# Reading Substitutions at a Helical Binder Interface

The target is a bifunctional inhibitor/plant lipid transfer protein/seed storage helical domain-containing protein from the 50 kb inversion clade, and the chain shown may be one domain of it.

Target sequence: MGSGSTYLTLTMLVIAGCLICNTKEVSAQCGGSLPDLISQCQQYVQKTGPKIKPSAACCAVLKQFNVPCACKLITKEVASLVSIPKAVFMGRSCGLNLPAGMHCGAIVIPPAP

Starting binder, our first template: PSIKKIKAALLTIKFAAKVAIKKLERLLNGEPDEELRRLLGGMGDDEIREMIREFERIIYYIDKILDALN

Backbone model:
Amino acid sequence: MGSGSTYLTLTMLVIAGCLICNTKEVSAQCGGSLPDLISQCQQYVQKTGPKIKPSAACCAVLKQFNVPCACKLITKEVASLVSIPKAVFMGRSCGLNLPAGMHCGAIVIPPAP
Amino acid sequence: PSIKKIKAALLTIKFAAKVAIKKLERLLNGEPDEELRRLLGGMGDDEIREMIREFERIIYYIDKILDALN
């Protein structure tokens, strides 16, 4: 139960909505679908658990994105929420060209293991 | 909307809430973010911590809904 700060709750919903709207606008410009990417692929980039090869469904969604454009979505906050080594493994496993040393938003692509 | 689309929307909202929490945590740690400070309208650290708790609550309820949809 909140403290009764209804305006804080409304403010947080507005801020979250604005974050979602900004992400939707970038996604529309980069191709692909961010909701589909998150729902199909997020399991492969979790910071915990083993490194797992992505499913065909995840790869199909991931391939729809323009990679240089999608790199703009990788802010410091996004990079802190996912395992970067697993994200790169996922992209490479799906056939994306992710050369070591490439700058992708807030990160630099690490060498292949 | 189909169940698959509802799940995708909930997962997207959950991820956005996590991003918001990370931005607020960085602000509490002294990292400058003038754009975020402008959006918050001069909220103090205690109000920012309460916002983080509200986002955590939203994530909790999204997880409960996702569990119910399985």
């Amino acid at each position: 139960m909140g403290s009764g700060s209804t305006y804080l709750t409304l403010t947080m919903l507005v801020i979250a909505g604005c974050l979602i709207c900004n992400t939707k606008e970038v996604s529309a410009q980069c191709g692909g679908s961010l909701p589909d990417l998150i729902s199909q692929c997020q399991q492969y980039v979790q910071k915990t658990g083993p490194k797992i090869k992505p499913s065909a469904a995840c790869c199909a969604v991931l391939k729809q994105f323009n990679v240089p454009c999608a790199c703009k979505l990788i802010t410091k906050e996004v990079a802190s929420l996912v395992s970067i080594p697993k994200a790169v493994f996922m992209g490479r496993s799906c056939g994306l060209n992710l050369p070591a040393g490439m700058h992708c938003g807030a990160i630099v692509i690490p060498p292949a293991p | 909307p189909s169940i698959k689309k509802i799940k995708a929307a909930l997962l997207t909202i959950k991820f956005a809430a996590k991003v918001a929490i990370k931005k607020l945590e960085r602000l509490l740690n002294g990292e400058p973010d003038e754009e975020l400070r402008r959006l918050l309208g001069g909220m103090g650290d205690d109000e920012i911590r309460e916002m983080i708790r509200e986002f955590e609550r939203i994530i909790y309820y999204i997880d409960k809904i996702l569990d119910a949809l399985n």

Every structure here, and every effect on binding, comes out of a prediction model; none has been measured at the bench.

## 1. K22F with F55E

Take two substitutions at once. On the binder's helix 1, K22 lies against the target's E77 and L81; on helix 3, F55 rests on the target's M12. Evaluate how K22F and F55E together affect this binder compared with the template. What do you expect?

The mutant probably underperforms, and by a wide margin, so the template stays. The model no longer settles on a placement, so there are no new contacts to trust. A likely reason is that phenylalanine cannot answer the charge of E77, while glutamate brings charge to greasy M12. The pair doesn't tell us which matters more.

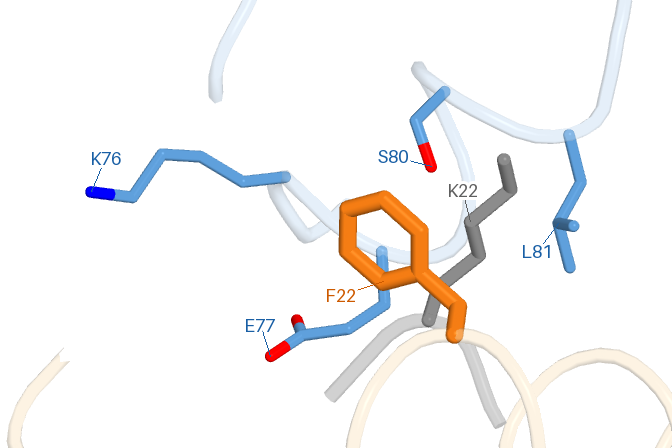
K22F in close-up, with the old side chain gray, the new one orange and the target's K76, E77, S80 and L81 blue. Here and below, any dashes link polar atoms that lie close in one sampled model; the discussion ignores those that don't recur across predictions.

## 2. L40V with I58L

Now two gentle swaps, each nonpolar for nonpolar. L40, on helix 2, only grazes the target's I15, and I58, on helix 3, only grazes M12. Tell me whether L40V and I58L affect how the binder holds the target.

They seem to: predicted binding improves, and both substitutions enter the template. V40 now lightly meets Y7, T11 and I15, while L58 keeps no lasting contact. Elsewhere, the binder's V19 reaches L19, and its L36 and L39 both settle on I15. The gain perhaps lies in these added nonpolar contacts, though we can't divide it between the two changes.

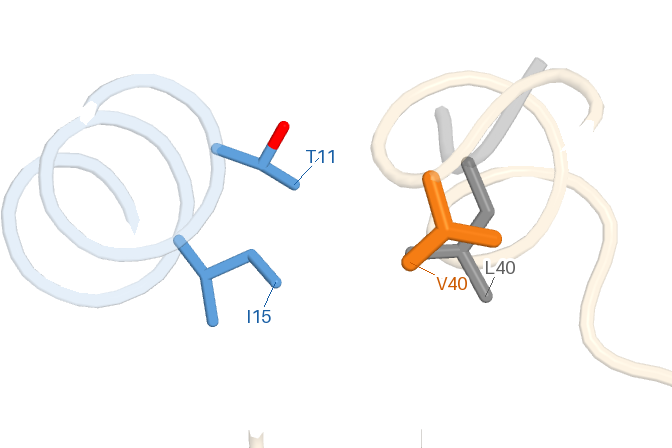
L40V in close-up, with the target's T11 and I15.

## 3. L11M with A16L

Back to helix 1. L11 sits against the target's S39, and little A16 makes only light contact with L19 and I20. Is binding lost with L11M and A16L?

No, the model expects it to be gained, and the template takes on both. M11 stays on S39. L16 now presses on L19, I20 and T23, though V19 gives up its contact with L19. Leucine is larger than alanine and just as nonpolar, so it probably fills space that alanine leaves open. What M11 adds is harder to read, since its contact looks unchanged.

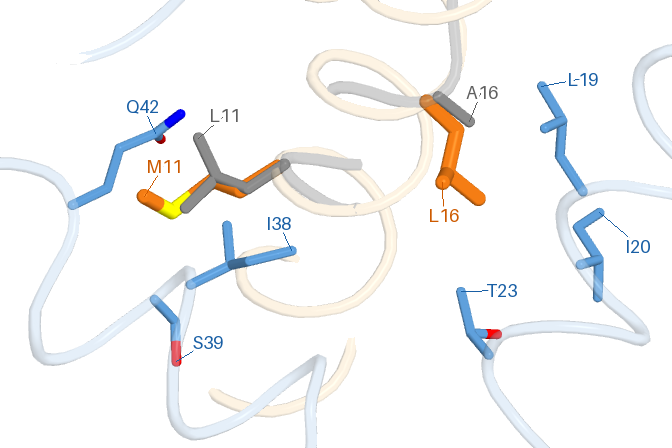
L11M and A16L in close-up, with the target's L19, I20, T23, I38, S39 and Q42.

## 4. V19H with E54I

V19, on helix 1, lies lightly among the target's L19, E77, V78 and L81. E54, on helix 3, leans on M12. Can you tell me whether binding gets better or worse with V19H and E54I?

Worse, most likely, and far worse; neither is kept. H19 does find a hydrogen bond to T75 and rests on E77, but I54 holds nothing steadily. The whole pose shifts: K23 loses its salt bridge with E77, and L36 and L39 both leave I15. Perhaps a polar ring suits V19's largely nonpolar surroundings poorly, but E54I may share the blame.

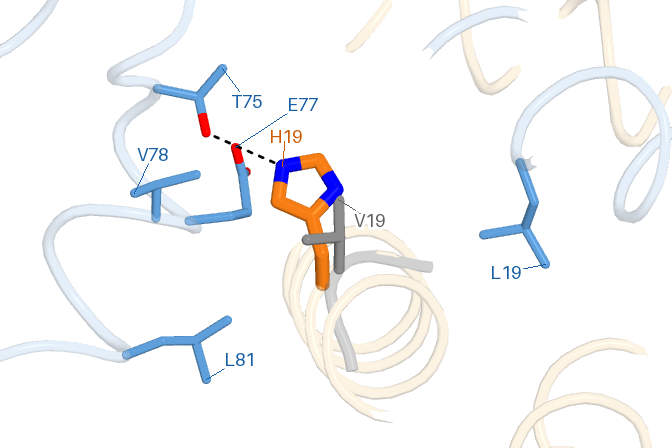
V19H in close-up, with the target's L19, T75, E77, V78 and L81.

## 5. D63N with K64A

What about residues that don't meet the target at all? D63 and K64, late in helix 3, have no steady contact with it. Evaluate how D63N and K64A affect the binder, given that each removes a charge.

The mutant probably matches the template, which stays as it is. N63 and A64 touch the target no more than their predecessors did. With no contact before or after, there is little for these substitutions to disturb.

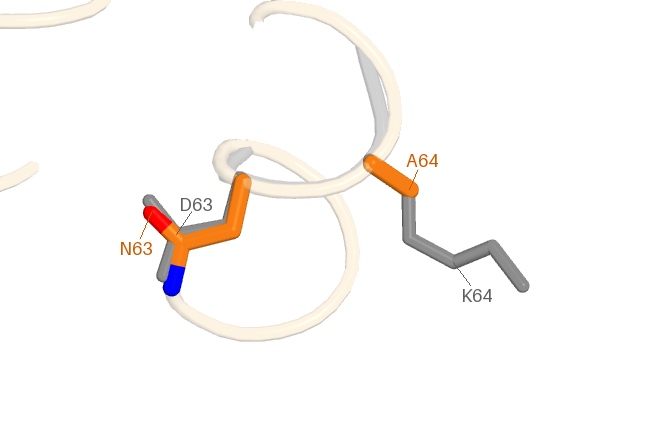
D63N and K64A in close-up, with no target residue near enough to be drawn.

## 6. L16W with K22W

If leucine fills a space at position 16, would something bigger fill it better? L16 presses on the target's L19, I20 and T23; K22, nearby on helix 1, lies against E77 and L81. Tell me whether two tryptophans, L16W and K22W, change the binding.

They seem to: the model predicts much weaker binding, and the template is unchanged. No dependable placement remains from which to read new contacts. Tryptophan is far bulkier than leucine, and at position 22 it also removes a positive charge facing E77. Either could be the cause.

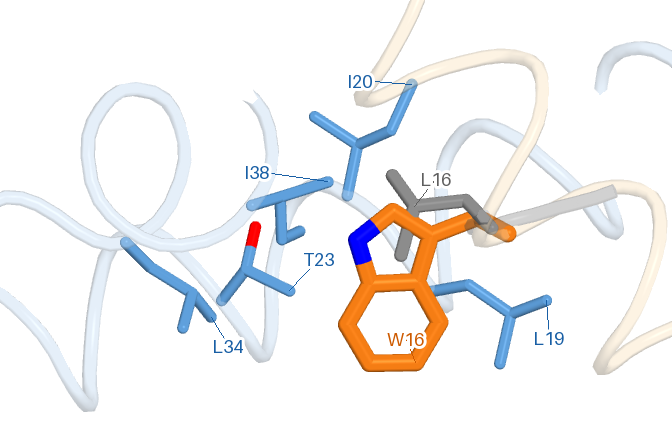
L16W in close-up, with the target's L19, I20, T23, L34 and I38.

## 7. K22R

Here is a single substitution, so whatever happens belongs to it. K22 still lies against the target's E77 and L81. Is binding lost with K22R, which trades one positive charge for another?

No, it's expected to be preserved, at about the same level, and the template keeps its lysine. R22 holds both old contacts and adds a hydrogen bond to S80. That extra bond brings no visible gain. Retaining the positive charge beside E77 probably explains why nothing is lost.

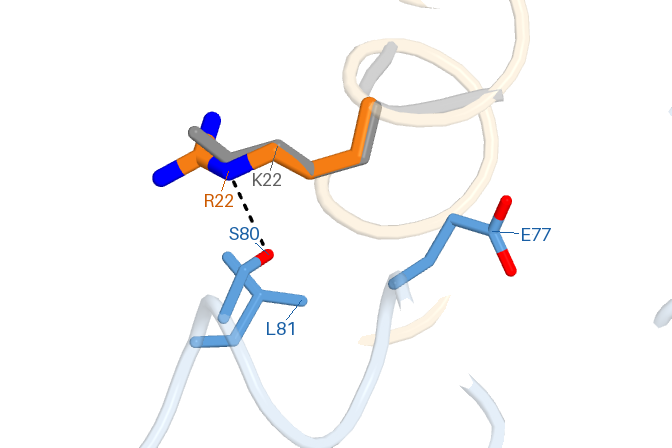
K22R in close-up, with the target's E77, S80 and L81.

## 8. V19P with V40A

V19 again makes its light contacts with the target's L19, E77, V78 and L81. On helix 2, V40 offers a hydrogen bond from its backbone to Y7. Does binding get better or worse with V19P and V40A?

Worse, most likely, and by a large step, so both are dropped. The model finds no placement it can stand behind, and the new contacts stay unknown. Proline is a poor fit inside a helix, and position 19 is within helix 1, so that is the likelier culprit. Still, V40A came along too and cannot be cleared.

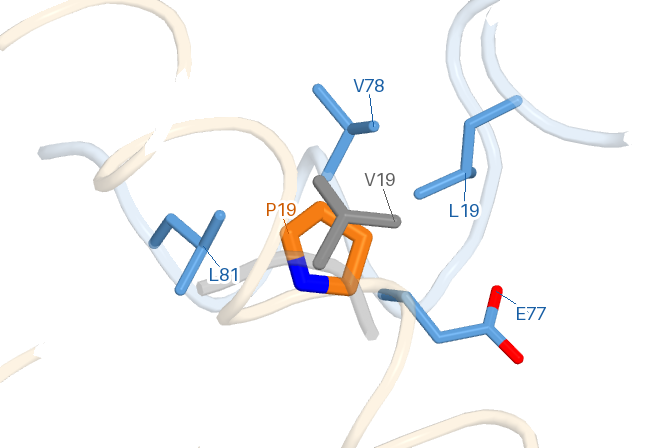
V19P in close-up, with the target's L19, E77, V78 and L81.

## 9. K23R

Next door to K22 is K23, which rests on the target's E77 and forms a salt bridge with it. Evaluate how K23R, on its own, affects this binder. Does the neighbour behave as K22 did?

It probably matches the template, which carries on unchanged. R23 still rests on E77, though the model no longer shows the salt bridge. Farther off, F55 gains I15 while L36 and L39 lose it. The positive charge near E77 remains, which plausibly keeps binding level.

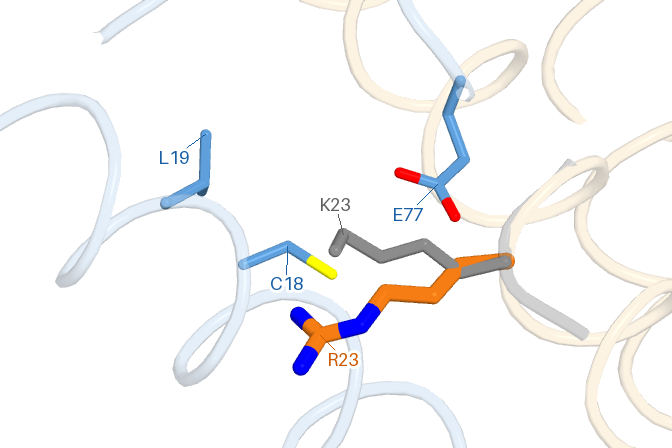
K23R in close-up, with the target's C18, L19 and E77.

## 10. M11L with V40L

Can we walk backwards? M11 sits on the target's S39, and V40 gives its backbone hydrogen bond to Y7. M11L and V40L restore the starting residues at both places. Tell me whether that affects binding.

It seems to: binding is predicted to weaken, and the template keeps M11 and V40. L11 remains on S39. L40 now rests on I15, but its bond to Y7 is gone, as are the contacts of L36 with I15 and M51 with L8. Those losses may outweigh the one gain, though the contacts don't say which substitution is responsible.

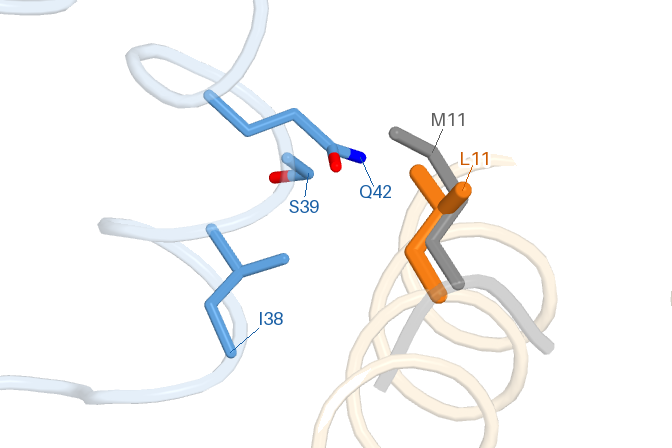
M11L in close-up, with the target's I38, S39 and Q42.

## 11. M51I

M51, on helix 3, is in a busy spot, lying against the target's L8, T11, M12 and I15. Is binding lost with M51I, a single substitution that swaps a long, flexible side chain for a branched one?

No, the prediction is that it's gained, and I51 joins the template. I51 keeps L8, T11 and M12 but lets go of I15. Around it, E47 now meets L8, F55 meets I15 and L58 meets M12. The side chain stays nonpolar among mostly nonpolar neighbours, and the benefit may come through the contacts gained around it.

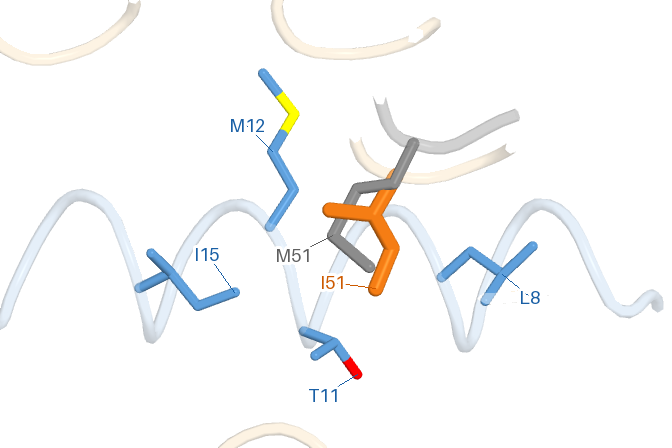
M51I in close-up, with the target's L8, T11, M12 and I15.

## 12. M11V with F55N

M11 sits on the target's S39, while F55 now covers both M12 and I15. Can you tell me whether binding gets better or worse with M11V and F55N?

Worse, most likely, and far worse; the template stands. V11 turns up against I38 instead of S39, and N55 is left with only a light touch on M12. T12 gains P35, but A8 loses it, L36 leaves I15 and E47 leaves L8. Asparagine is small and polar, so it probably can't replace a broad aromatic ring here. How much M11V adds to the damage is open.

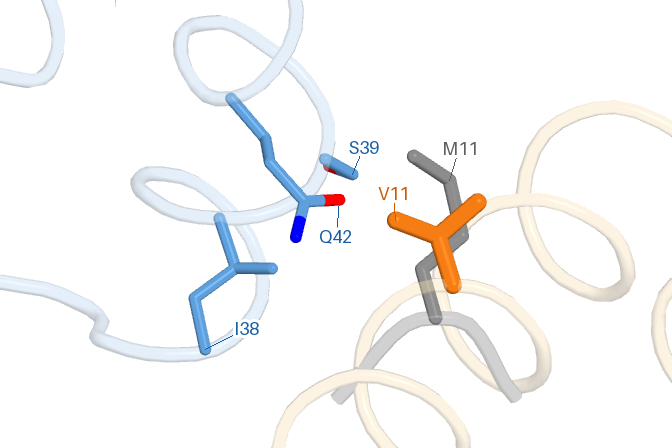
M11V in close-up, with the target's I38, S39 and Q42.

## 13. K23S with E54S

K23 has its salt bridge with the target's E77; E54 leans on M12. Evaluate how two small serines, K23S and E54S, affect the binder compared with the template.

The mutant probably underperforms, and neither serine is kept. S23 hardly meets E77, while S54 still rests on M12. L16 loses I20, L39 loses I15 and I51 loses M12. Serine carries no charge, so it cannot form the salt bridge with E77, a plausible part of the loss.

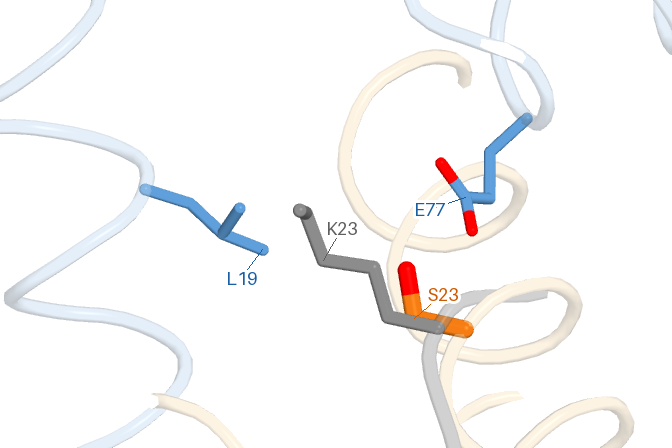
K23S in close-up, with the target's L19 and E77.

## 14. L39H with F55Y

L39, on helix 2, rests on the target's I15 and C18; F55 covers M12 and I15. Tell me whether L39H and F55Y affect binding, remembering how F55 fared in other company.

They don't appear to: the predicted level is about the same, and the template keeps L39 and F55. H39 lies against V14 and I15. Y55 stays on M12, and its side chain makes hydrogen bonds to the backbone of M12 and A16. V19 trades L81 for L19. Tyrosine keeps the aromatic ring, which probably helps it stand in for phenylalanine.

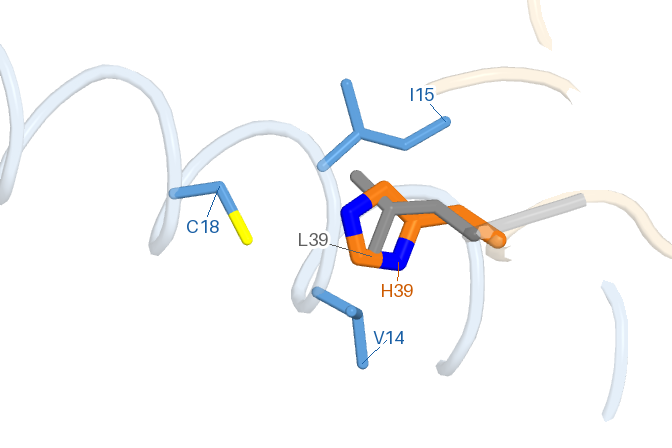
L39H in close-up, with the target's V14, I15 and C18.

## 15. K22R with R57M

K22R returns, now with a partner. K22 lies on the target's E77 and L81, while R57, on helix 3, has no steady contact with the target. Is binding lost?

No, the model expects it to be preserved, and the template doesn't change. R22 again keeps E77 and L81 and adds its hydrogen bond to S80. M57 touches nothing steadily, but E54 picks up T9, with a hydrogen bond. As before, the charge at 22 is retained, and the extra bonds bring no clear advantage.

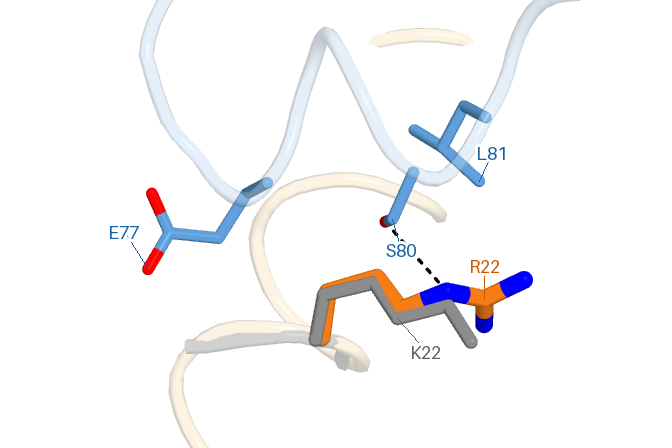
K22R in close-up, with the target's E77, S80 and L81.

## 16. R26H with E50M

R26, on helix 1, has mixed company: a salt bridge with the target's E77, but also K76, a like charge, close by. E50, on helix 3, rests on L8. Does binding get better or worse with R26H and E50M?

Most likely neither, so the template keeps R26 and E50. H26 still lies on K76 and E77, with a hydrogen bond to E77, and M50 still rests on L8. M11 also gains I38, and E31 forms a salt bridge with K76. Both positions hold on to their main partners, which may be why the balance barely moves.

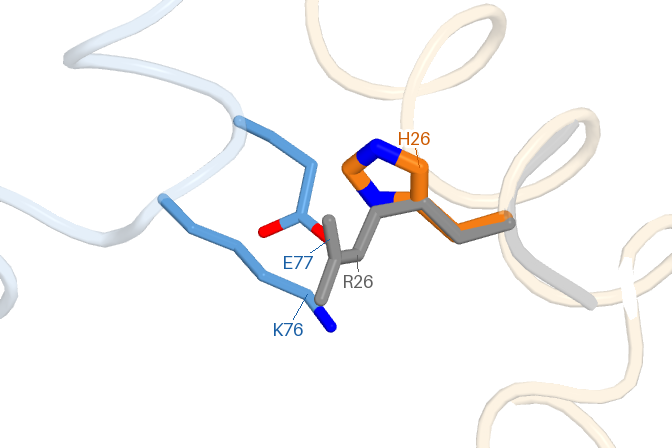
R26H in close-up, with the target's K76 and E77.

## 17. K23E with M43V

One more look at K23 and its salt bridge with the target's E77. M43, in a loop, covers Y7, L8 and T11. Evaluate how K23E and M43V affect this binder: what does reversing a charge do?

The mutant probably underperforms badly, and the template stays. E23 now sits beside E77, V43 keeps only Y7, and L36 loses I15. Two negative charges repel, which likely hurts; valine is also shorter than methionine and covers less. The two effects arrive together, so neither can be weighed alone.

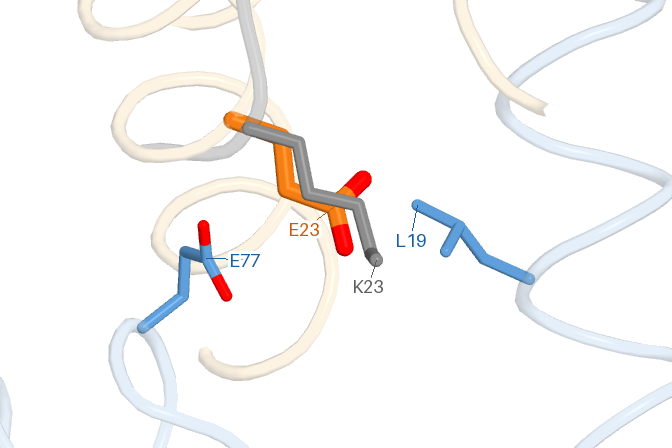
K23E in close-up, with the target's L19 and E77.

## What this target wants

The last template is the overall best. It carries L11M, A16L, L40V, M51I and I58L, and is predicted to bind far better than the start.

Final binder sequence: PSIKKIKAALMTIKFLAKVAIKKLERLLNGEPDEELRRLVGGMGDDEIREIIREFERLIYYIDKILDALN

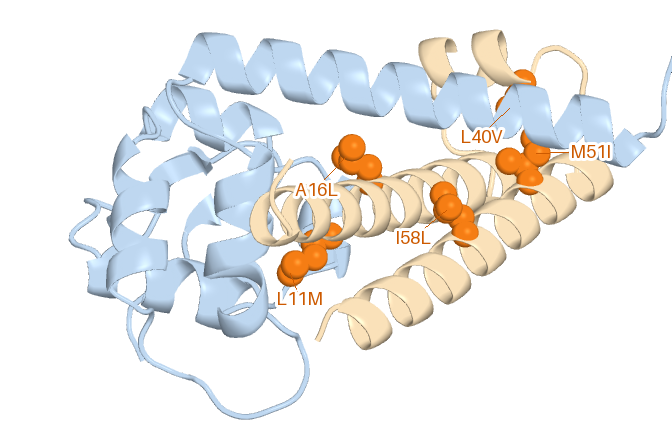
The whole final complex, with the target pale blue, the binder pale orange and the side chains that differ from the start as orange spheres.

So what do the predictions favor? Along helix 1, they favor positive charge facing the target's E77. Lysine and arginine serve equally well at 22 and 23; aromatic residues at 22, and serine or glutamate at 23, appear only in mutants that lose, always with a partner. At 26, histidine is tolerated alongside E50M.

Between those charges, the interface is largely greasy. Leucine at 16 looks favorable beside L19 and I20, while tryptophan there belongs to a losing pair. Valine at 19 is the safe choice, since histidine and proline both come with large losses. Methionine at 11 outdoes leucine and valine, though only in paired tests. F15, untested, lies against I38, V78, L81 and V82.

Helices 2 and 3 and the loop between them cover L8, M12 and I15. Isoleucine at 51 is the clearest gain, because it was tested alone. Position 55 seems to want an aromatic ring: tyrosine holds level in its pair, while glutamate and asparagine sit in pairs that fail badly. Valine at 40 and methionine at 43 are worth keeping, with the same caution about pairs. Positions 57, 63 and 64 lie away from the target and seem free to vary.

What should a designer avoid, then? Negative charge beside E77, proline within helix 1, oversized rings at 16 and 22, and small polar or charged residues where F55 covers M12. And an added hydrogen bond, as K22R shows, need not bring a predicted gain.